Designing a minibinder against halobacterial RecA

The target is the recombinase RecA from Halobacteria, or possibly one domain of it. The site spans two helical stretches, where leucine, methionine and aromatic side chains lie among polar groups and several arginines.

Target sequence: MSLSDSEGFAVESLPIENVENGTSILLTGDDTTAPRTVFARLVAADSERRSIVLSTDVDGRTVQRSLEREKSESGNRSWVLTCEGPEGGDEITVVDDIGDLTGLGMEFSSLLASSQQSARRFRAGIFLCSSICREVDDTRSVYRFLNTNFLTQLRRDDGIGVRALDTSAELETDVRSMVAGMETSFSARIDVEETEPDRATLSLAGPSADDEMTTISF

The binder has 65 residues and two helices. Starting sequence: MSNQEIFEILYEIYKILFKEIDEIEDLIEESSDSDDIDELEAIKEDLEKIQQEVLDIMIYLRNNQ

Predicted structure:
Amino acid sequence: MSLSDSEGFAVESLPIENVENGTSILLTGDDTTAPRTVFARLVAADSERRSIVLSTDVDGRTVQRSLEREKSESGNRSWVLTCEGPEGGDEITVVDDIGDLTGLGMEFSSLLASSQQSARRFRAGIFLCSSICREVDDTRSVYRFLNTNFLTQLRRDDGIGVRALDTSAELETDVRSMVAGMETSFSARIDVEETEPDRATLSLAGPSADDEMTTISF
Amino acid sequence: MSNQEIFEILYEIYKILFKEIDEIEDLIEESSDSDDIDELEAIKEDLEKIQQEVLDIMIYLRNNQ
């Protein structure tokens, strides 16, 4: 893969180039294994970066192991905010309520700050934004967290992020409208479709990308 | 006053700013007057800057307790 990486973010085996710092990739998929695998591949950091993950469904060690499976040593370069225990040193923080957006924002920013000595550059991700939407009654506050507060932190620290959305989730109509609004704040969209238990098709789309498809194995 | 007490006061301020910025965004969406929108956008930008400064101080206090 030729990487014209002047200001961008690229992932080995994915045709994603020139994602600007301070923006995010919208990752969509259903309730299968493939979206988590793609998320981990996008977020797993090399030795020049760190990974900061907000996880809504699994504990921090499970997140770290999923990153490690996709890129060697990346588990050791990751910090996780989750609602599933237990905590783990400075690297794994547990919150009681993913619906507390001000608390999530504060804890996420704290992990960004505390991890900064490890590496200047980072990849961040939220798996799953749809779970946050399900827990919060105030749709405007969720919109602000996902599109404004999260992106502001990325832009300020030159980060690149991945926001994952479960398209099979039963979401209220107002939430669906808010999710559609998220598409206007990303450089690329990756749609994941698991085609076999160990294979998936990725479709790249969005305002800055041509439609492209590729296949991964896991 | 302890760093923890200062942190807690700042956290209340941070929550207020979060709410005020939400309300200003609602007002912008409801407005059709471009001068009003420009004024509201300027206020929002100032509040967001203040909110970020509050957050930076809060994180510093937590990390230096």

Every structure here is predicted, and every outcome comes from a computed score of the interface, with no experiment to confirm it. Each design is compared with the parent sequence, meaning the best one so far, and mutations are always in the binder.

1. Q: What does E48D, which shortens an acidic side chain in helix 2, do? A: Predicted binding is essentially unchanged. The binder cannot be placed reliably on the target with either residue, so there are no contacts to interpret. The starting design remains the parent sequence.

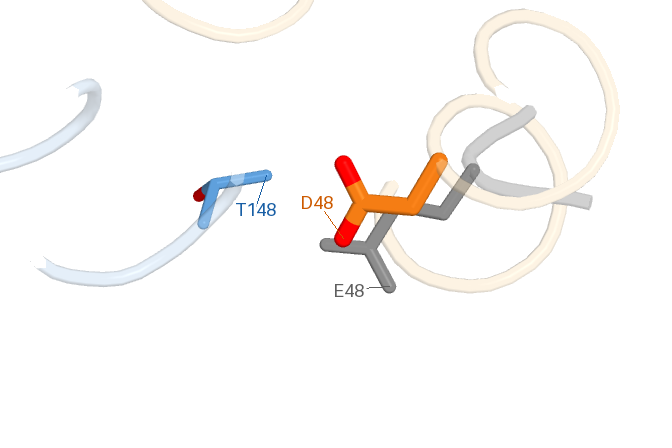
E48D near target T148, with the old side chain gray, the new one orange and target residues blue, as in all the close-ups. Only one of the repeated predictions is pictured each time, with dashes for its possible hydrogen bonds; the discussion ignores those that don't recur across predictions.

2. Q: How does F18L, replacing a ring in helix 1 with a branched aliphatic group, fare? A: It is inferior by the score, and F18 stays. Leucine offers less hydrophobic surface, but neither design has a dependable binding geometry, so contacts cannot explain the result.

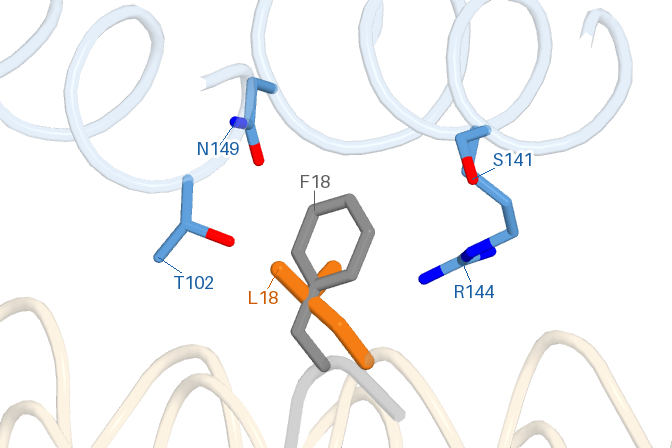
F18L with target T102, S141, R144 and N149.

3. Q: What follows from R62N, which removes a positive charge near the end of helix 2? A: Predicted binding is reduced, and R62 is retained. Asparagine lacks both the reach and the charge of arginine, but with the binder's placement still uncertain, the cause is unresolved.

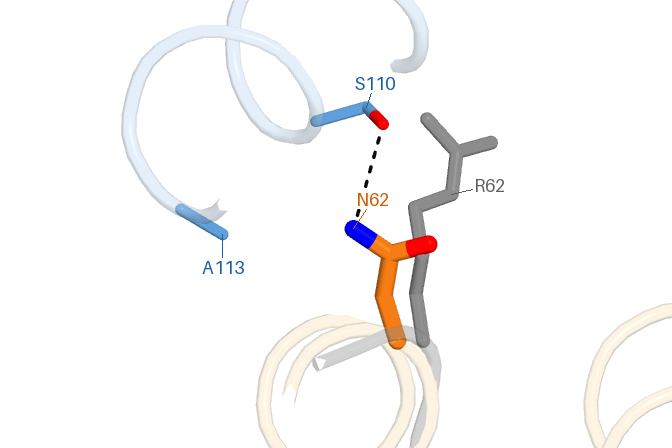
R62N with target S110 and A113, the old binder superimposed on the new pose.

4. Q: What happens when E25F exchanges an acid in helix 1 for an aromatic ring? A: Predicted binding is greatly improved. The binder now takes up a defined position, with F25 lying against target R144. Arginine has a hydrocarbon stem and a flat charged head, both good partners for a ring, which may help fix the helix in place. E25F is carried forward.

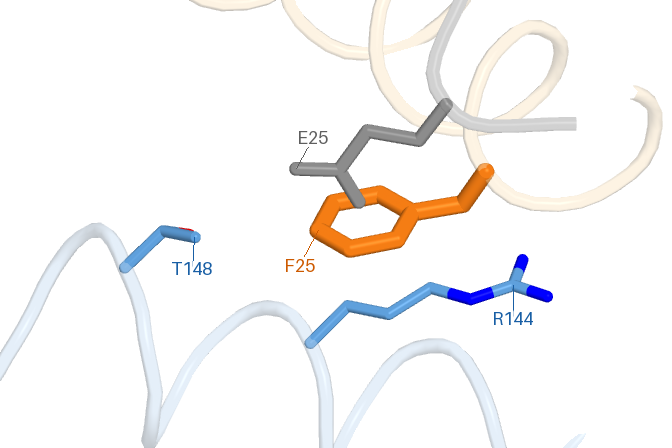
E25F beside target R144 and T148.

5. Q: How does Q52H in helix 2 compare with the parent sequence? A: The two are about level by the score. Q52 hydrogen-bonds to target Q153 and rests against R156, whereas histidine gives up that bond and contacts target T152 and R156. The loss and gain may offset each other. Q52 stays.

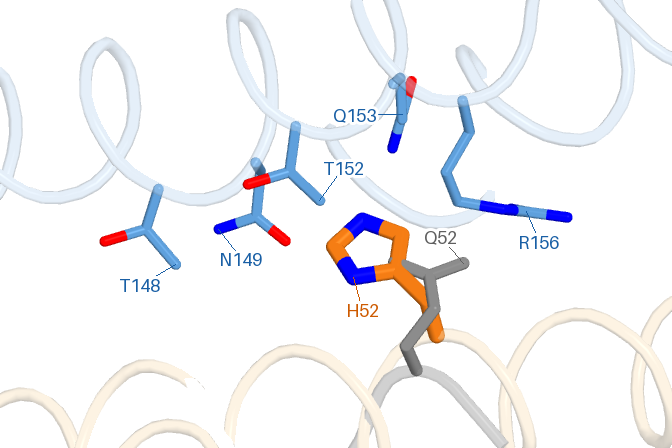
Q52H with target T148, N149, T152, Q153 and R156.

6. Q: What is the effect of Y11D, an exchange of a ring for an acid in helix 1? A: It is computed to be highly unfavorable. Y11 only grazes target D100, T102, G103 and M106, yet the mutant has no reliable placement. Such light contacts hardly explain the size of the loss, though repulsion from target D100 or aspartate's poor helix propensity could contribute. Y11 is kept.

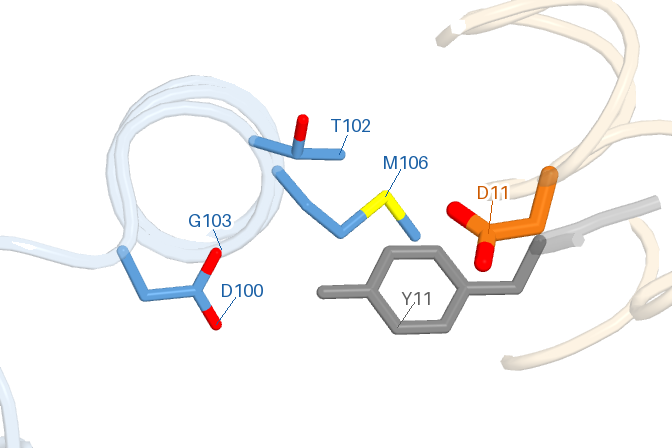
Y11D with target D100, T102, G103 and M106.

7. Q: What does D26S, putting a small neutral residue in helix 1, do? A: It is superior by the score and joins the parent sequence. D26 forms salt bridges with target R140 and R144, while serine simply sits against R144. Binder E29 also trades its salt bridge to R140 for packing against R144, and binder Y14 gains contact with target M106 and a hydrogen bond to its backbone. The adjusted fit seems to outweigh the lost charge pairs.

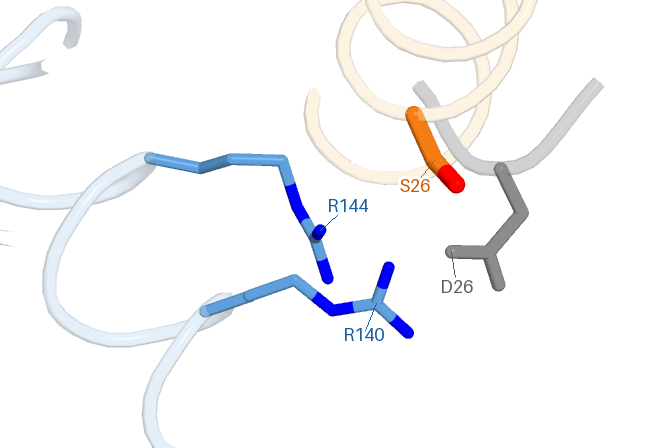
D26S beside target R140 and R144.

8. Q: What about D22N, which turns an acid one helical turn earlier into an amide? A: Predicted binding is sharply reduced. Asparagine still touches target R144 but loses the salt bridge. Binder S26 and E29 stop packing against R144, and F25 leaves target T148, although S26 gains a hydrogen bond to R144 and binder F7 and M58 meet target M106. The two side chains are similar in shape, so charge is the likely cause. D22 is retained.

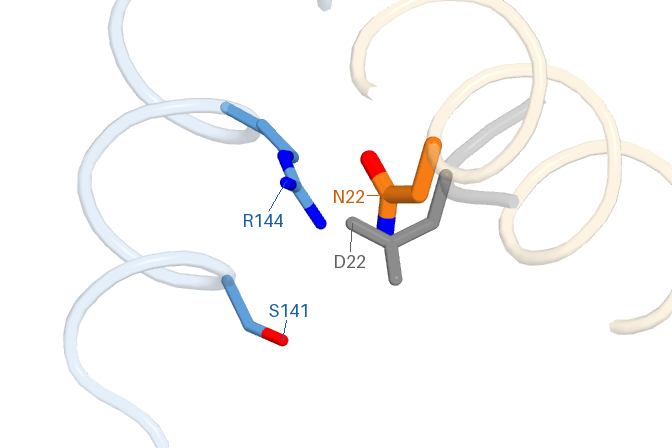
D22N beside target S141 and R144.

9. Q: How do F7D, F18N and F25Q in helix 1 fare together with Q51T in helix 2? A: The design is far inferior by the score and is dropped. In the parent sequence, F18 lies against target L101, T102, F145 and N149, and F25 against Y143, R144, N147 and T148. F7 brushes target M106, and Q51 hydrogen-bonds to target N149. The mutant has no dependable position, plausibly through lost hydrophobic packing, but no single mutation can be blamed.

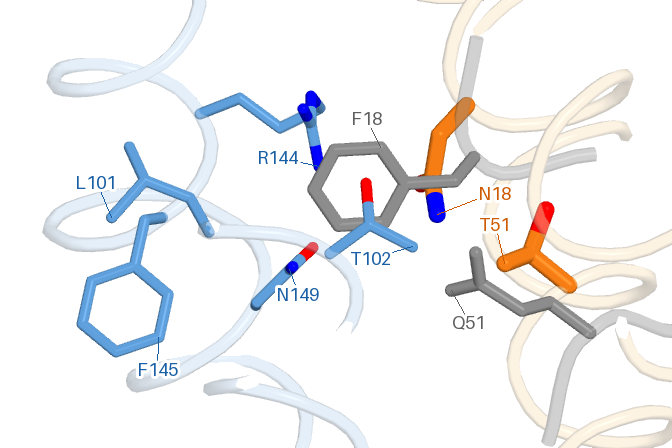
F18N and Q51T with target L101, T102, R144, F145 and N149.

10. Q: How does F25M in helix 1 fare together with E48Q, Q52L and M58S in helix 2? A: The set is computed to be favorable, and all four are carried forward. E48 only skims target T148, whereas Q48 packs there and hydrogen-bonds to T152. L52 gives up a hydrogen bond but spans target T152, Q153 and R156. M25 keeps only target R144 and T148 of the ring's partners, and position 58 stays marginal. Binder F7 and I59 also settle against target M106. Better packing along helix 2 may be responsible, though the contributions are not separated.

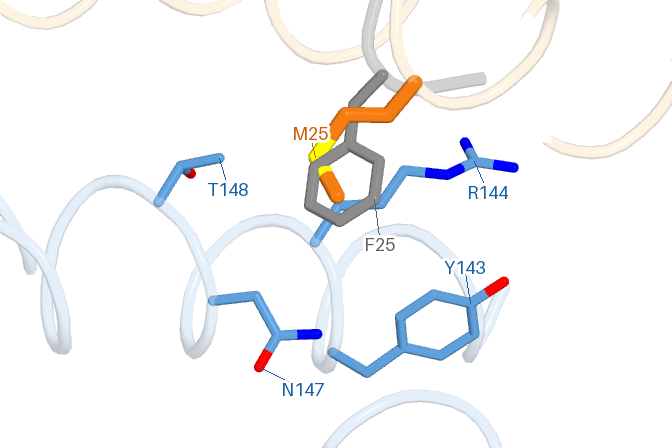
F25M with target Y143, R144, N147 and T148.

11. Q: What results from F18T, placing a small polar residue in helix 1? A: Predicted binding is greatly reduced. F18 covers target L101, T102 and F145, and with threonine the binder's position becomes uncertain. Since leucine is also unfavorable here, this largely hydrophobic patch appears to prefer a large aromatic side chain. F18 stays.

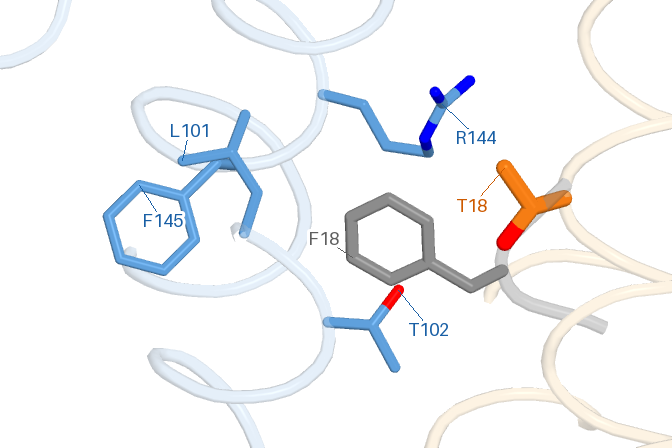
F18T with target L101, T102, R144 and F145.

12. Q: What happens when M25F returns phenylalanine to position 25? A: Predicted binding is improved, and this becomes the parent sequence. Methionine contacts target R144 and T148, while the ring reaches Y143, R144 and N147. Binder Y14, S26 and Q48 gain hydrogen bonds to target N149, R144 and N147 respectively, although Q48 loses its bond to T152. The flat ring probably fits better, which suggests that design 10 owes its gain to its other mutations.

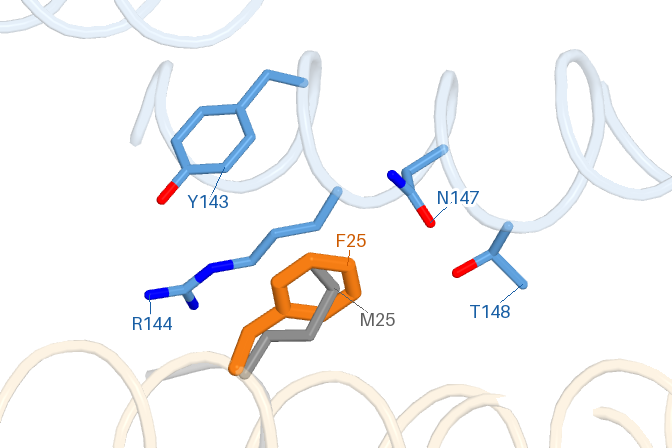
M25F with target Y143, R144, N147 and T148.

13. Q: What is the combined effect of Y14V, S26Y and E29M in helix 1 and I59S in helix 2? A: It is computed to be strongly unfavorable, and none is kept. V14 loses tyrosine's hydrogen bonds to target N149 and the T102 backbone. Target R144 loses its hydrogen bond from S26 and its salt bridge with E29. I59 packs against target M106, S109 and S110, whereas serine makes hydrogen bonds to the last two. These bonds, and new contacts from binder Y11, apparently cannot compensate, though which loss matters most is unknown.

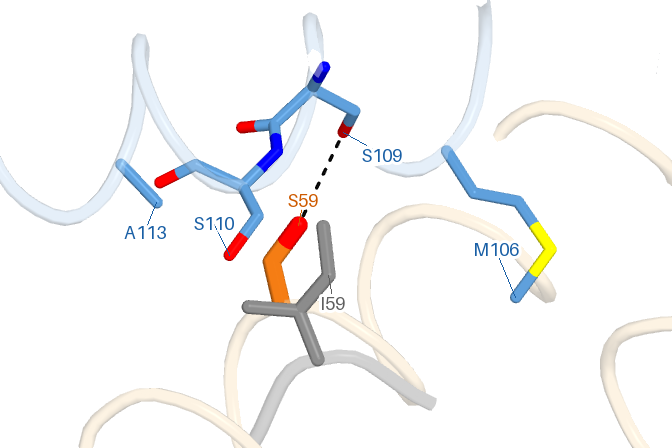
I59S with target M106, S109, S110 and A113.

14. Q: How does histidine fare at position 52 when the mutation is L52H? A: It is far inferior by the score, so L52 remains. Leucine lies across target T152, Q153 and R156, but histidine holds only T152. The hydrogen bonds from binder Y14 to target N149 and from Q48 to N147 also disappear. Histidine roughly matches glutamine in design 5, so leucine may fit the nonpolar parts of these target side chains better than either polar residue.

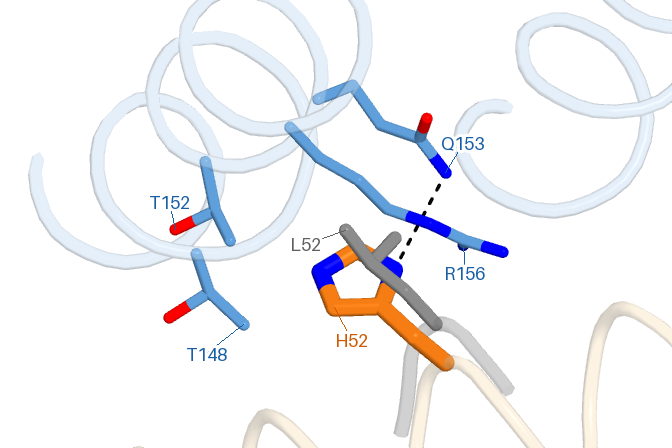
L52H with target T148, T152, Q153 and R156.

15. Q: What do F7M and F25S in helix 1 do alongside L52Y and R62K in helix 2? A: Predicted binding is severely reduced, and the parent sequence stands. No reliable placement remains. F7 had contacted target M106, F25 and L52 had made the packing described above, and R62 had engaged target M106, E107 and S110. Losing the F25 ring is a plausible contributor, given design 4, but the mutations are not isolated.

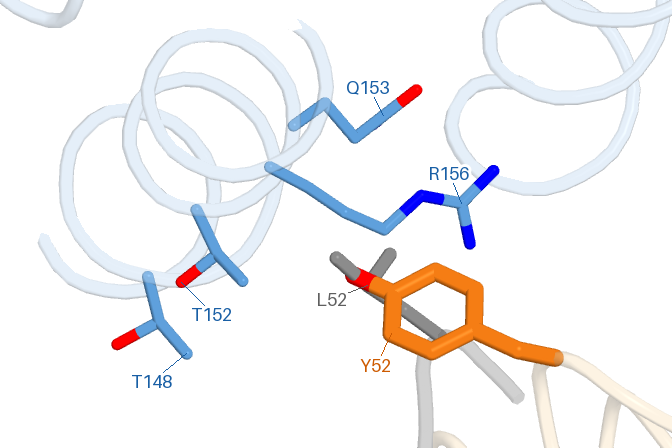
L52Y with target T148, T152, Q153 and R156.

The best overall is design 12, which carries E25F, D26S, E48Q, Q52L and M58S. It is far superior to the start by the score, and its interface is predicted with confidence.

Final sequence: MSNQEIFEILYEIYKILFKEIDEIFSLIEESSDSDDIDELEAIKEDLQKIQLEVLDISIYLRNNQ

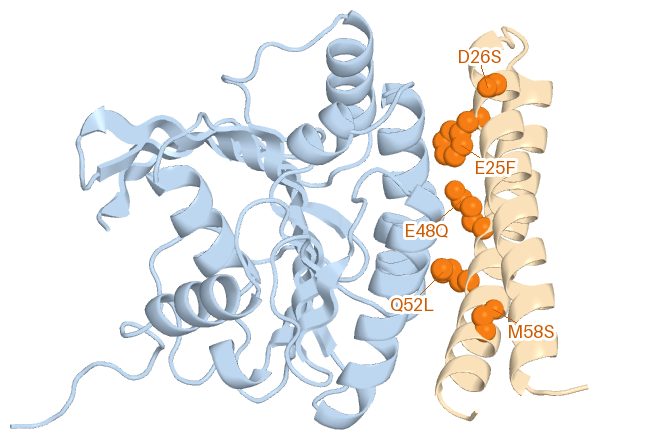
The final complex, with the target pale blue, the binder pale orange and side chains that differ from the start as orange spheres.

On binder helix 1, the predictions favor aromatic rings at position 18, against target L101, T102 and F145, and at 25, against Y143, R144 and N147, with tyrosine at 11 near target M106. Around target R144 they favor an acid at 22 but serine over aspartate at 26, so the value of a charge depends on its position. On helix 2, they favor leucine at 52, across target T152, Q153 and R156.

Other positions have less direct support. In the model, binder F7, L55 and I59 supply hydrophobic cover for target M106, Y14 and Q48 supply hydrogen bonds, and E29, D56 and R62 pair with target R144, R156 and E107 respectively. The predictions argue against small or polar replacements for the key rings, neutralizing D22, histidine in place of L52, and asparagine in place of R62.